# Reading a minibinder interface on a reductase domain

The target is a protein from Actinomycetes that contains a pyrroline-5-carboxylate reductase catalytic N-terminal domain. The sequence used may cover only one domain of it.

Target sequence: MKIGILGSGMMASAIAPHWIGAGHDVVVGGRTPERAQQLSADLGVEHGTLAEVAAFADVALLAVRSEGLGETLDLAGASRGTLAGTTVIDCGNAVHLGDYSQVRWDGRSLAEEVEFRAVGSKVVKAFNLCHADVWRTPTTYGGAPLRVPFCGSEEARSVARPLIELLGDPLDIGDLSQARHLEAMAIIMIRALASGQTPLRSAFNLLSADG

Starting minibinder, 70 residues: DNDGEVERTEFKTARDFELFARLLIIGDKMDILSEDSMKRRFAKLEKKAKKYDPEVAKKLRRLFISEGVL

In silico complex, binder last:
């Protein structure tokens, strides 16, 4: 597939290599051209403006912090429909680190705000529960593959599933209205990791009893 | 970009600095903080740590380097 990476930070650098390694055609962009160029060089792929990357993508990974959401989508041309019909994977978290409160847009979750701003896009929430090092080097957690909860429209989930399978074991939790729960669960994960009670490379995993 | 949480936190022990450092590392690795925001917050934390105990400040810098965030 043609995969556009909208963002050039830690999450993008951790996730994109798995899709590149599987033979997908990946192009990277970001608000800072120098950082996008650096990431593309590190990954051995091409880079472009946010608008070029959006036009290229059959599937886009949106990997930006929430403060940069509006600018990234504006520069991508998302309000003009550049992402119409495109599956957009939102891996972000909109959290005030001082008090662990969530950012909301008129009651919408981050994933729902992406859908609102990116006219006609098919948004799926995935990968937001874990930090970049978990995605960079997949491994087992509690002796099992890491379950990766995801939600979105049925079409978007169908497109995202094979991409998620390259990083973990997908767990379908329904439509995009469920994204707020994944975003809340990420806050619990952040608090757990910051508390010093676990190694930094820890994750919540769904484990089944033997039997 | 509001980094007032570093100023509002009371650091009474070496562990207080270590736990706050973990929060900054996680914030960076989940793209909650930008690289510039993380570095600015680390600089403030490091200054406070130096006043508390220079060896704590050195440990924080080593932690950030080993985690790949500096």
């Amino acid at each position: 597939m043609k995969i556009g990476i909208l963002g050039s930070g830690m999450m993008a650098s951790a996730i994109a290599p798995h899709w590149i390694g599987a033979g997908h055609d990946v192009v990277v962009g970001g608000r800072t051209p120098e950082r996008a160029q650096q990431l593309s060089a590190d990954l051995g792929v091409e880079h472009g403006t946010l608008a070029e990357v959006a036009a290229f993508a059959d599937v886009a990974l949106l990997a930006v912090r929430s403060e940069g959401l509006g600018e990234t989508l504006d520069l991508a041309g998302a309000s003009r429909g550049t992402l119409a019909g495109t599956t957009v994977i939102d891996c972000g978290n909109a959290v005030h680190l001082g008090d662990y409160s969530q950012v909301r847009w008129d009651g919408r979750s981050l994933a729902e705000e992406v859908e609102f701003r990116a006219v006609g896009s098919k948004v799926v929430k995935a990968f937001n529960l874990c930090h970049a090092d978990v995605w960079r080097t997949p491994t087992t957690y509690g002796g099992a593959p890491l379950r990766v909860p995801f939600c979105g429209s049925e079409e978007a989930r169908s497109v995202a599933r094979p991409l998620i399978e390259l990083l973990g074991d997908p767990l379908d939790i329904g439509d995009l209205s469920q994204a707020r729960h994944l975003e809340a669960m990420a806050i619990i994960m952040i608090r757990a990791l910051a508390s010093g009670q676990t190694p930094l490379r820890s994750a919540f995993n769904l484990l089944s009893a033997d039997g | 970009d509001n980094d007032g949480e570093v100023e509002r936190t009371e650091f009474k022990t070496a562990r207080d600095f270590e736990l706050f450092a973990r929060l900054l590392i996680i914030g960076d690795k989940m793209d909650i903080l930008s690289e510039d925001s993380m570095k600015r917050r680390f600089a403030k934390l490091e200054k406070k740590a130096k006043k508390y105990d220079p060896e704590v400040a050195k440990k924080l810098r080593r932690l950030f380097i080993s985690e790949g965030v500096l």

The site combines helices and loops. It offers nonpolar side chains (Met10, Met11, Leu97, Ile190, Leu193, Leu200), exposed backbone and charged residues (Arg65, Glu67, Asp133). The three-helix binder meets it mainly with its first helix and the following loop.

All structures and binding changes here come from computation, and none has been checked by experiment. Each candidate is compared with the template, the best design up to that point. Mutations are always in the binder, and target residues are marked as such.

## Candidate 1

What happens when Glu5Asp, Met30Glu and Asp31His are combined?

Prediction: Computed binding drops sharply, and the model cannot place the binder reliably. In the template, Glu5 touches target Gly98, Met30 rests against target Cys130, His131 and Ile190, and Asp31 hydrogen-bonds to the backbone of target Met10 and Met11. Burying a charge at position 30 and losing the carboxylate at 31 could each be costly.

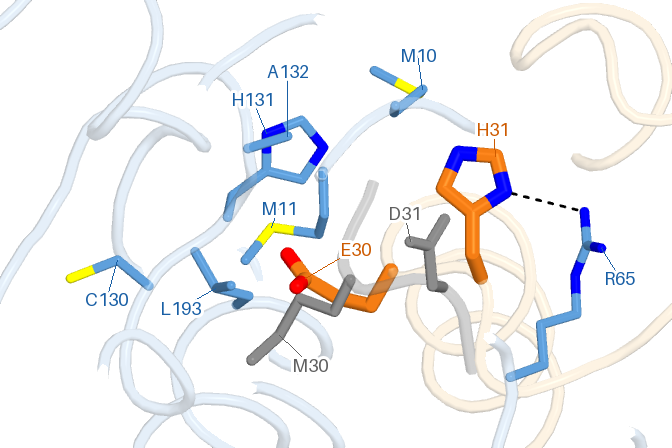
Asp31His and Met30Glu near target Met10, Met11, Cys130 and His131, with old side chains gray, new ones orange and target residues blue. Each close-up shows one of several predicted models, with close polar atoms joined by dashes; the description keeps to bonds found in a majority of the models.

## Candidate 2

How do Ile26Val and Asp28Tyr, both in the first helix, affect binding?

Prediction: Predicted affinity is essentially unchanged, so the template stays. The shorter valine keeps target Ile190 and Leu193 but no longer reaches target Leu200. Tyr28 lies against target Met10, which aspartate only grazed. The loss and gain may cancel, or both may matter little.

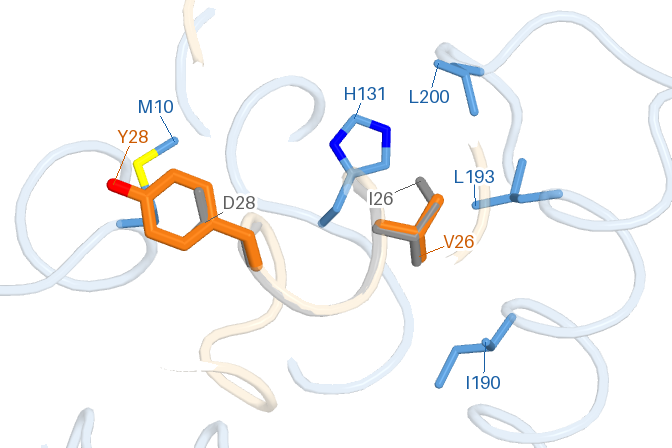
Ile26Val and Asp28Tyr with target Met10, Ile190, Leu193 and Leu200.

## Candidate 3

What follows from Ser34Leu and Glu35Trp, where the second helix begins?

Prediction: The pair is strongly disfavored by the calculation. Ser34 sat against target Arg65, whereas leucine only brushes target Ser66 and Glu67. Glu35 lay at the fringe of target Arg35, and tryptophan instead meets target Leu97. Bulky nonpolar groups probably suit this polar edge poorly.

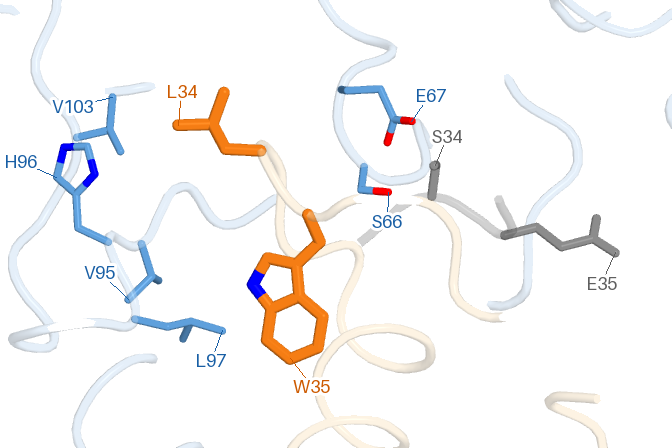
Ser34Leu and Glu35Trp near target Ser66, Glu67 and Leu97, with the old binder superimposed on the new pose.

## Candidate 4

What does Asp28Tyr do alongside Lys29Arg?

Prediction: Computed binding holds steady, and neither mutation is kept. Tyr28 again covers target Met10, and binder Ile32 picks up target Val95. Like lysine, Arg29 forms a salt bridge to target Asp133, touches target His131 and makes a backbone hydrogen bond with target Ala132. Either positive side chain appears to serve.

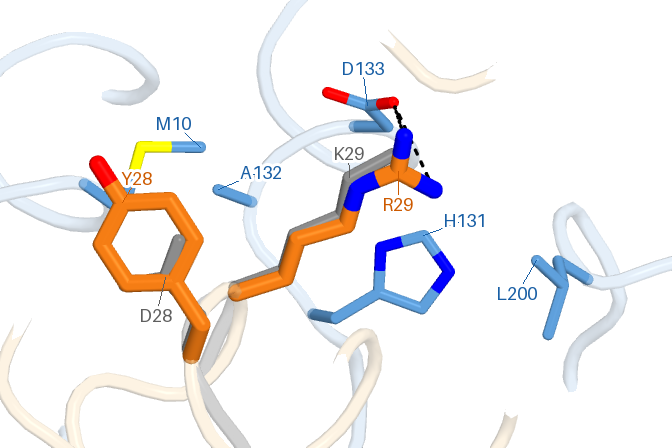
Lys29Arg and Asp28Tyr with target Met10, His131, Ala132 and Asp133.

## Candidate 5

How does the first helix respond to Arg15Glu and Met30Phe?

Prediction: The candidate is about as good a predicted binder as the template, which remains. Position 15 loses a marginal contact with target Ser195 and Gly196. Phe30 keeps methionine's partners and adds target Leu129 and Leu193. An aromatic ring evidently fits here, though more contact brings no net gain.

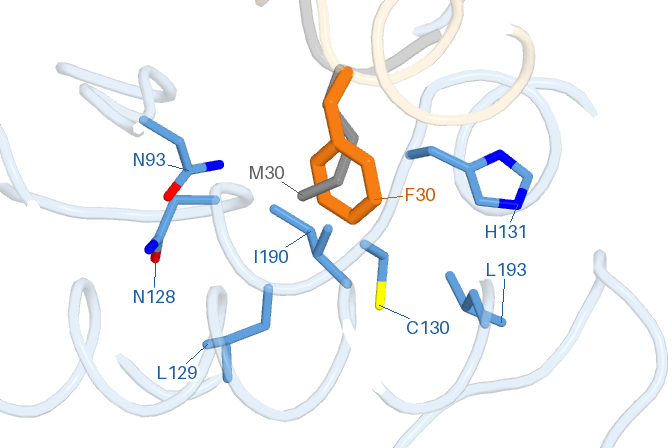
Met30Phe among target Leu129, Cys130, His131, Ile190 and Leu193.

## Candidate 6

What is the effect of Glu5Lys, Leu19Trp and Asp28Asn?

Prediction: Predicted affinity falls steeply. Lys5 loses target Gly98, and Asn28 has no stable partner. Trp19 presses on target Ser195, which leucine only skimmed. The binder shifts, and its Arg22 loses a hydrogen bond to the backbone of target Leu193. The large indole may force this movement, but the other mutations could contribute.

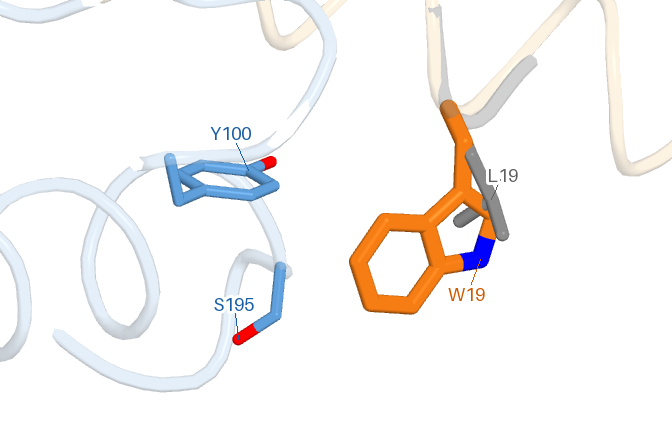
Leu19Trp beside target Tyr100 and Ser195, with the old binder superimposed on the new pose.

## Candidate 7

What do Leu19Val and Ile32Pro do together?

Prediction: They are predicted to impair binding severely, leaving no dependable pose. Leu19 was only lightly engaged, while Ile32 nestled against target Asn93 and Leu97. Proline restricts the backbone and may distort the loop that also carries Asp31. Valine's weaker preference for helices could add to the cost.

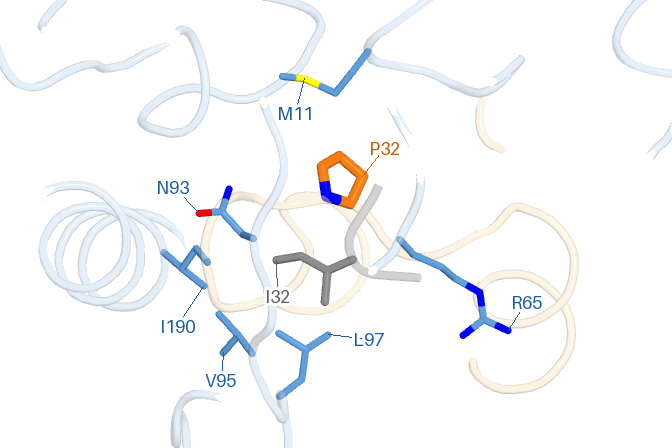
Ile32Pro near target Asn93, Val95 and Leu97, with the variant superimposed on the earlier design's pose.

## Candidate 8

What results from Asp1Ser, Ile26Val and Asp28Tyr?

Prediction: Computed binding goes up, and this becomes the template. Val26 and Tyr28 behave as in candidate 2, so the comparison points to Asp1Ser, at least in their company. Asp1 placed a negative charge near target Glu67. Serine makes no lasting contact and probably helps by removing that repulsion. Binder Val6 also gains target Leu97, and binder Ile25 gains target Leu200.

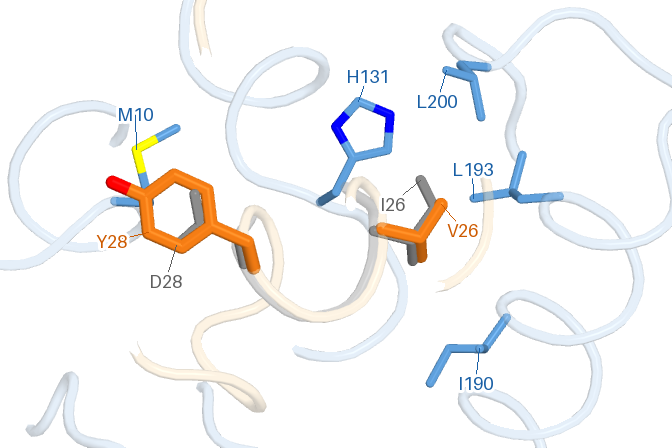
Ile26Val and Asp28Tyr beside target Met10, Ile190, Leu193 and Leu200.

## Candidate 9

How do Arg15Ser and Leu23Ala change the picture?

Prediction: This is a poorer predicted binder. Leu23 fitted against target Tyr100 and Ala194, which alanine scarcely reaches. The pose moves, and binder Arg22 loses its hydrogen bond to target Leu193. Position 15 gives up only a faint contact, so the space left at 23 is the likelier cause.

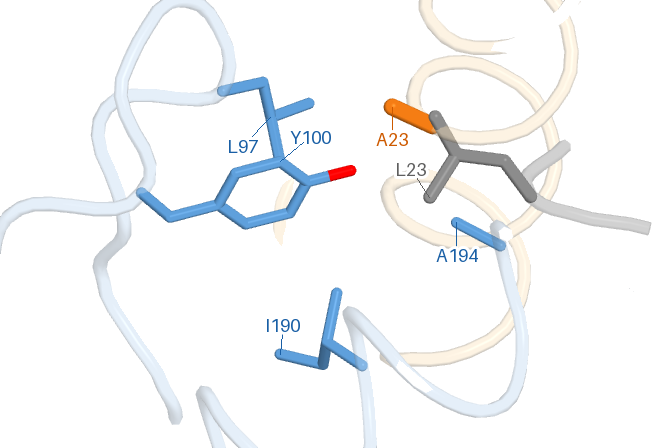
Leu23Ala with target Leu97, Tyr100, Ile190 and Ala194.

## Candidate 10

What comes of Leu19Phe in the first helix and Phe64Met in the third?

Prediction: The pair is predicted to improve binding, and both mutations enter the template. Phe19 extends leucine's contact with target Ser195 to target Ala194, which binder Arg22 now also touches, while binder Val6 loses target Leu97. The flat ring plausibly covers these small residues well. Position 64 stays off the interface, but an indirect effect is possible.

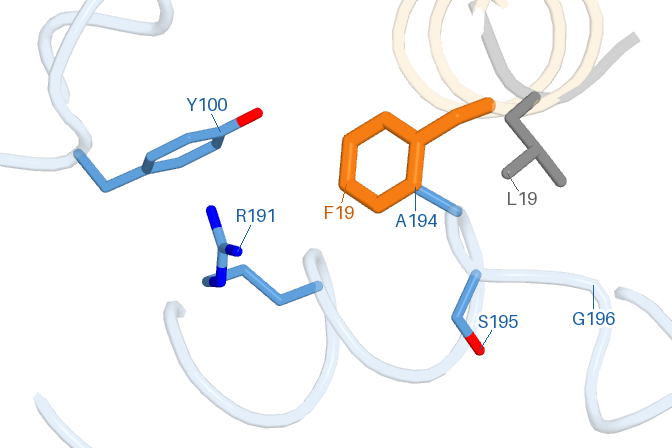
Leu19Phe near target Tyr100, Ala194, Ser195 and Gly196.

## Candidate 11

What difference do Gly4Ser and Lys58Ala make?

Prediction: The calculation shows no real preference, and the template stands. Neither position, in the opening loop or the third helix, holds a contact with the target before or after.

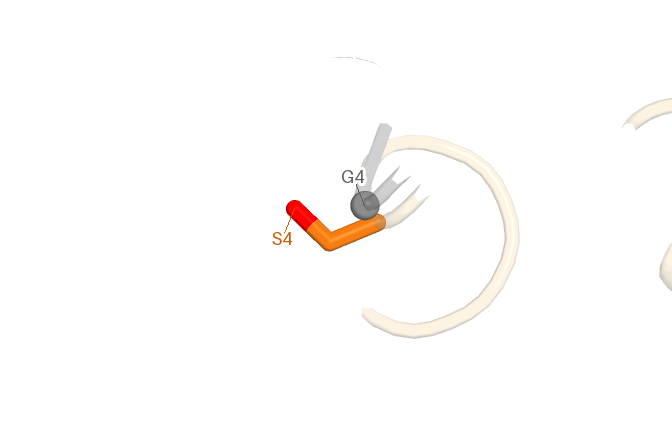
Gly4Ser, with no target residue near enough to draw.

## Candidate 12

How does the binder fare with Leu23Pro and Tyr28Trp?

Prediction: Computed binding goes down heavily. Pro23 largely gives up leucine's hold on target Leu97, Tyr100 and Ala194. Trp28 leaves target Met10 for target Arg65, forming a backbone hydrogen bond there. The binder shifts, detaching Phe19 and breaking Arg22's bond to target Leu193. Proline lacks the amide hydrogen that a helix needs, making it a plausible cause.

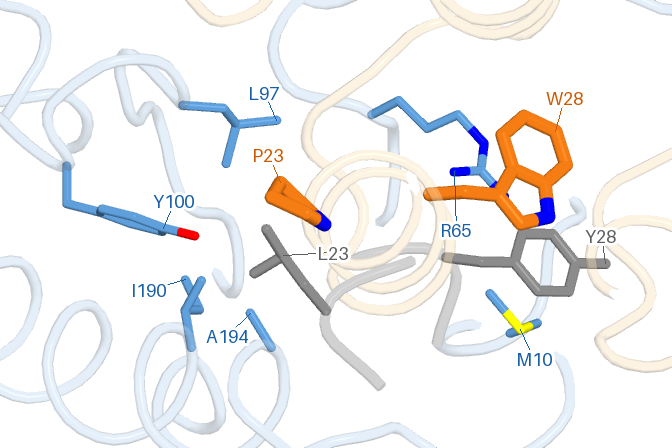
Leu23Pro and Tyr28Trp with target Met10, Arg65, Leu97, Tyr100 and Ala194.

## Candidate 13

What is the outcome of Thr9Ile and Phe20Met?

Prediction: Predicted affinity stays about level, and neither is adopted. Both positions lack steady target contacts with either side chain. Binder Asp31 stops resting against target Met10, with no apparent cost.

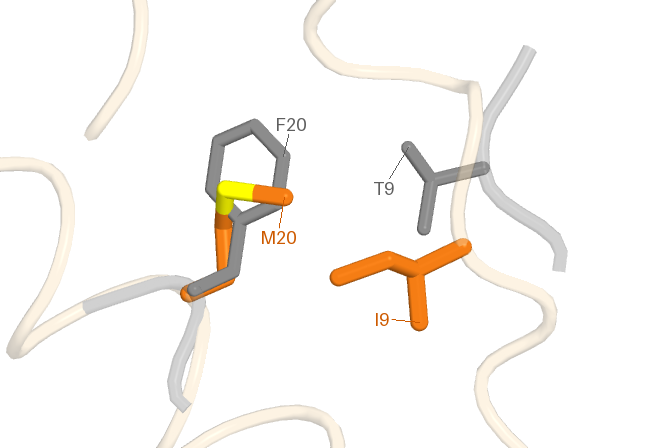
Thr9Ile and Phe20Met, with no target residue within drawing range.

## Candidate 14

What happens with Phe19Ile, Met30Leu and Glu67Arg?

Prediction: This is a much poorer predicted binder. Ile19 keeps target Ala194 but loses target Ser195, and Leu30 retains methionine's partners. Binder Arg67 still touches target Leu200 and ends glutamate's repulsion with target Asp133. These contacts do not explain so large a drop, though branched side chains may fit less well at 19 or 30.

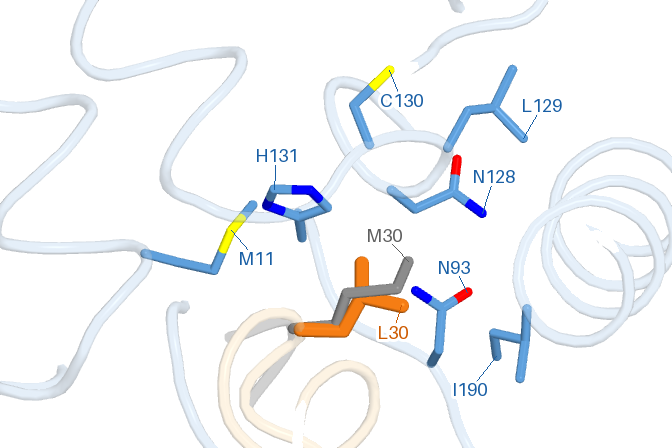
Met30Leu among target Asn93, Cys130, His131 and Ile190.

## Candidate 15

How does Thr9Ile perform with Arg41Gln in the second helix?

Prediction: Predicted affinity rises, and both mutations are carried forward. Neither residue contacts the target steadily, before or after. However, binder Asn2 now touches target Leu97 and hydrogen-bonds to the backbone of target Val95 and Leu97, while Asp31 eases off target Met10. The opening loop may be better positioned. Thr9Ile brought no gain in candidate 13, which hints at Arg41Gln without isolating it.

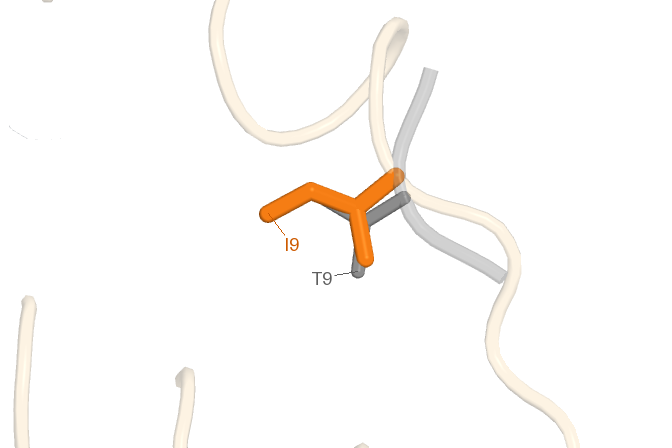
Thr9Ile, with no target residue close enough to show.

## Candidate 16

What do Asn2Trp and Arg22Val do to binding?

Prediction: The calculation disfavors them by a wide margin. Trp2 still touches target Leu97 but loses asparagine's hydrogen bonds. Val22 keeps nonpolar contacts but cannot replace arginine's bonds to the backbone of target Leu193 and Thr198. Neighboring Ile25 and Val26 also lose contacts. Nonpolar packing seems a poor substitute for these polar anchors, though their separate contributions are unknown.

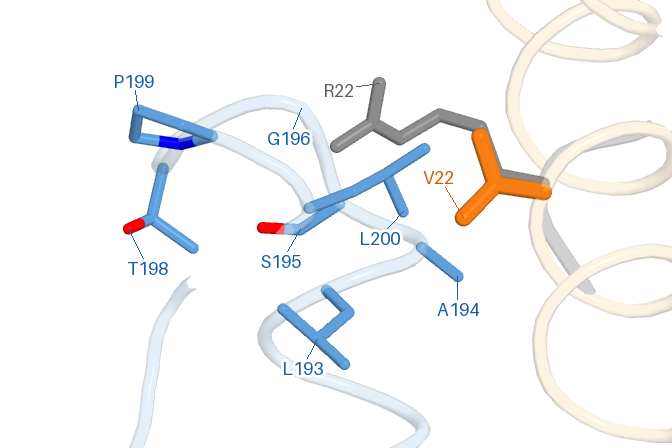
Arg22Val beside target Leu193, Ala194, Gly196, Thr198 and Leu200.

## Candidate 17

What follows from Glu5Phe and Val26Ile?

Prediction: They are predicted to impair binding, and the template is retained. Phe5 touches target Leu97 and Gly98, as glutamate did. Ile26 adds target Ala194 and Leu200 to valine's partners, so lost contact is not the explanation. Isoleucine and valine looked comparable in candidate 2, which casts some suspicion on Glu5Phe.

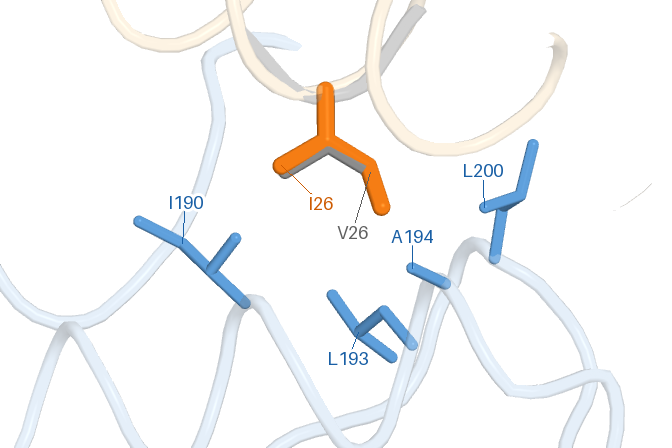
Val26Ile with target Ile190, Leu193, Ala194 and Leu200.

## The resulting design

Candidate 15 is the best overall and a far better predicted binder than the start, with a confidently modelled interface. It carries Asp1Ser, Thr9Ile, Leu19Phe, Ile26Val, Asp28Tyr, Arg41Gln and Phe64Met.

Final sequence: SNDGEVERIEFKTARDFEFFARLLIVGYKMDILSEDSMKRQFAKLEKKAKKYDPEVAKKLRRLMISEGVL

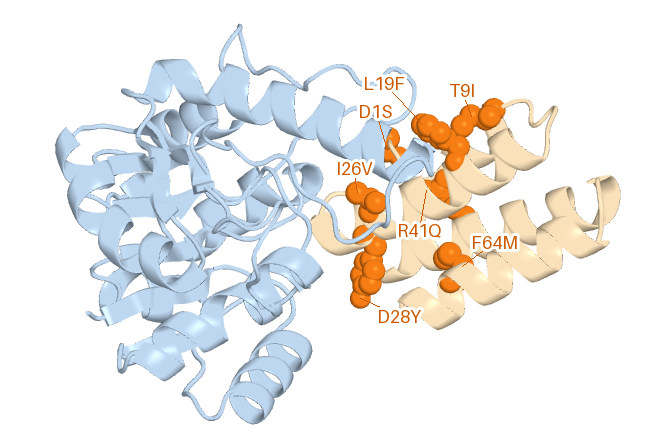
The final complex, with the target pale blue, the binder pale orange and side chains that differ from the start as orange spheres.

## What this target wants

The predictions favor a nonpolar face on the binder's first helix: Phe19 over target Ala194 and Ser195, Leu23 against target Leu97 and Tyr100, valine or isoleucine at 26 against target Ile190 and Leu193, and methionine or phenylalanine at 30 beside target Cys130 and His131. Tyr28 covers target Met10, and Ile32 and Leu33 continue the packing on target Leu97.

Around that face, they favor polar side chains that bond to target backbone: Asn2 to Val95 and Leu97, Arg22 to Leu193 and Thr198, and Asp31 to Met10 and Met11. Lysine or arginine at binder position 29 pairs with target Asp133, and binder Glu35 pairs with target Arg35. Position 1 is better uncharged than acidic near target Glu67.

The calculations disfavor designs with proline at 23 or 32, alanine at 23, a charge at 30, bulky nonpolar groups at 34 and 35, or replacements for Glu5 or the backbone-binding residues. These mutations all came in combinations, so the individual warnings are inferences, and extra contact does not by itself raise predicted affinity.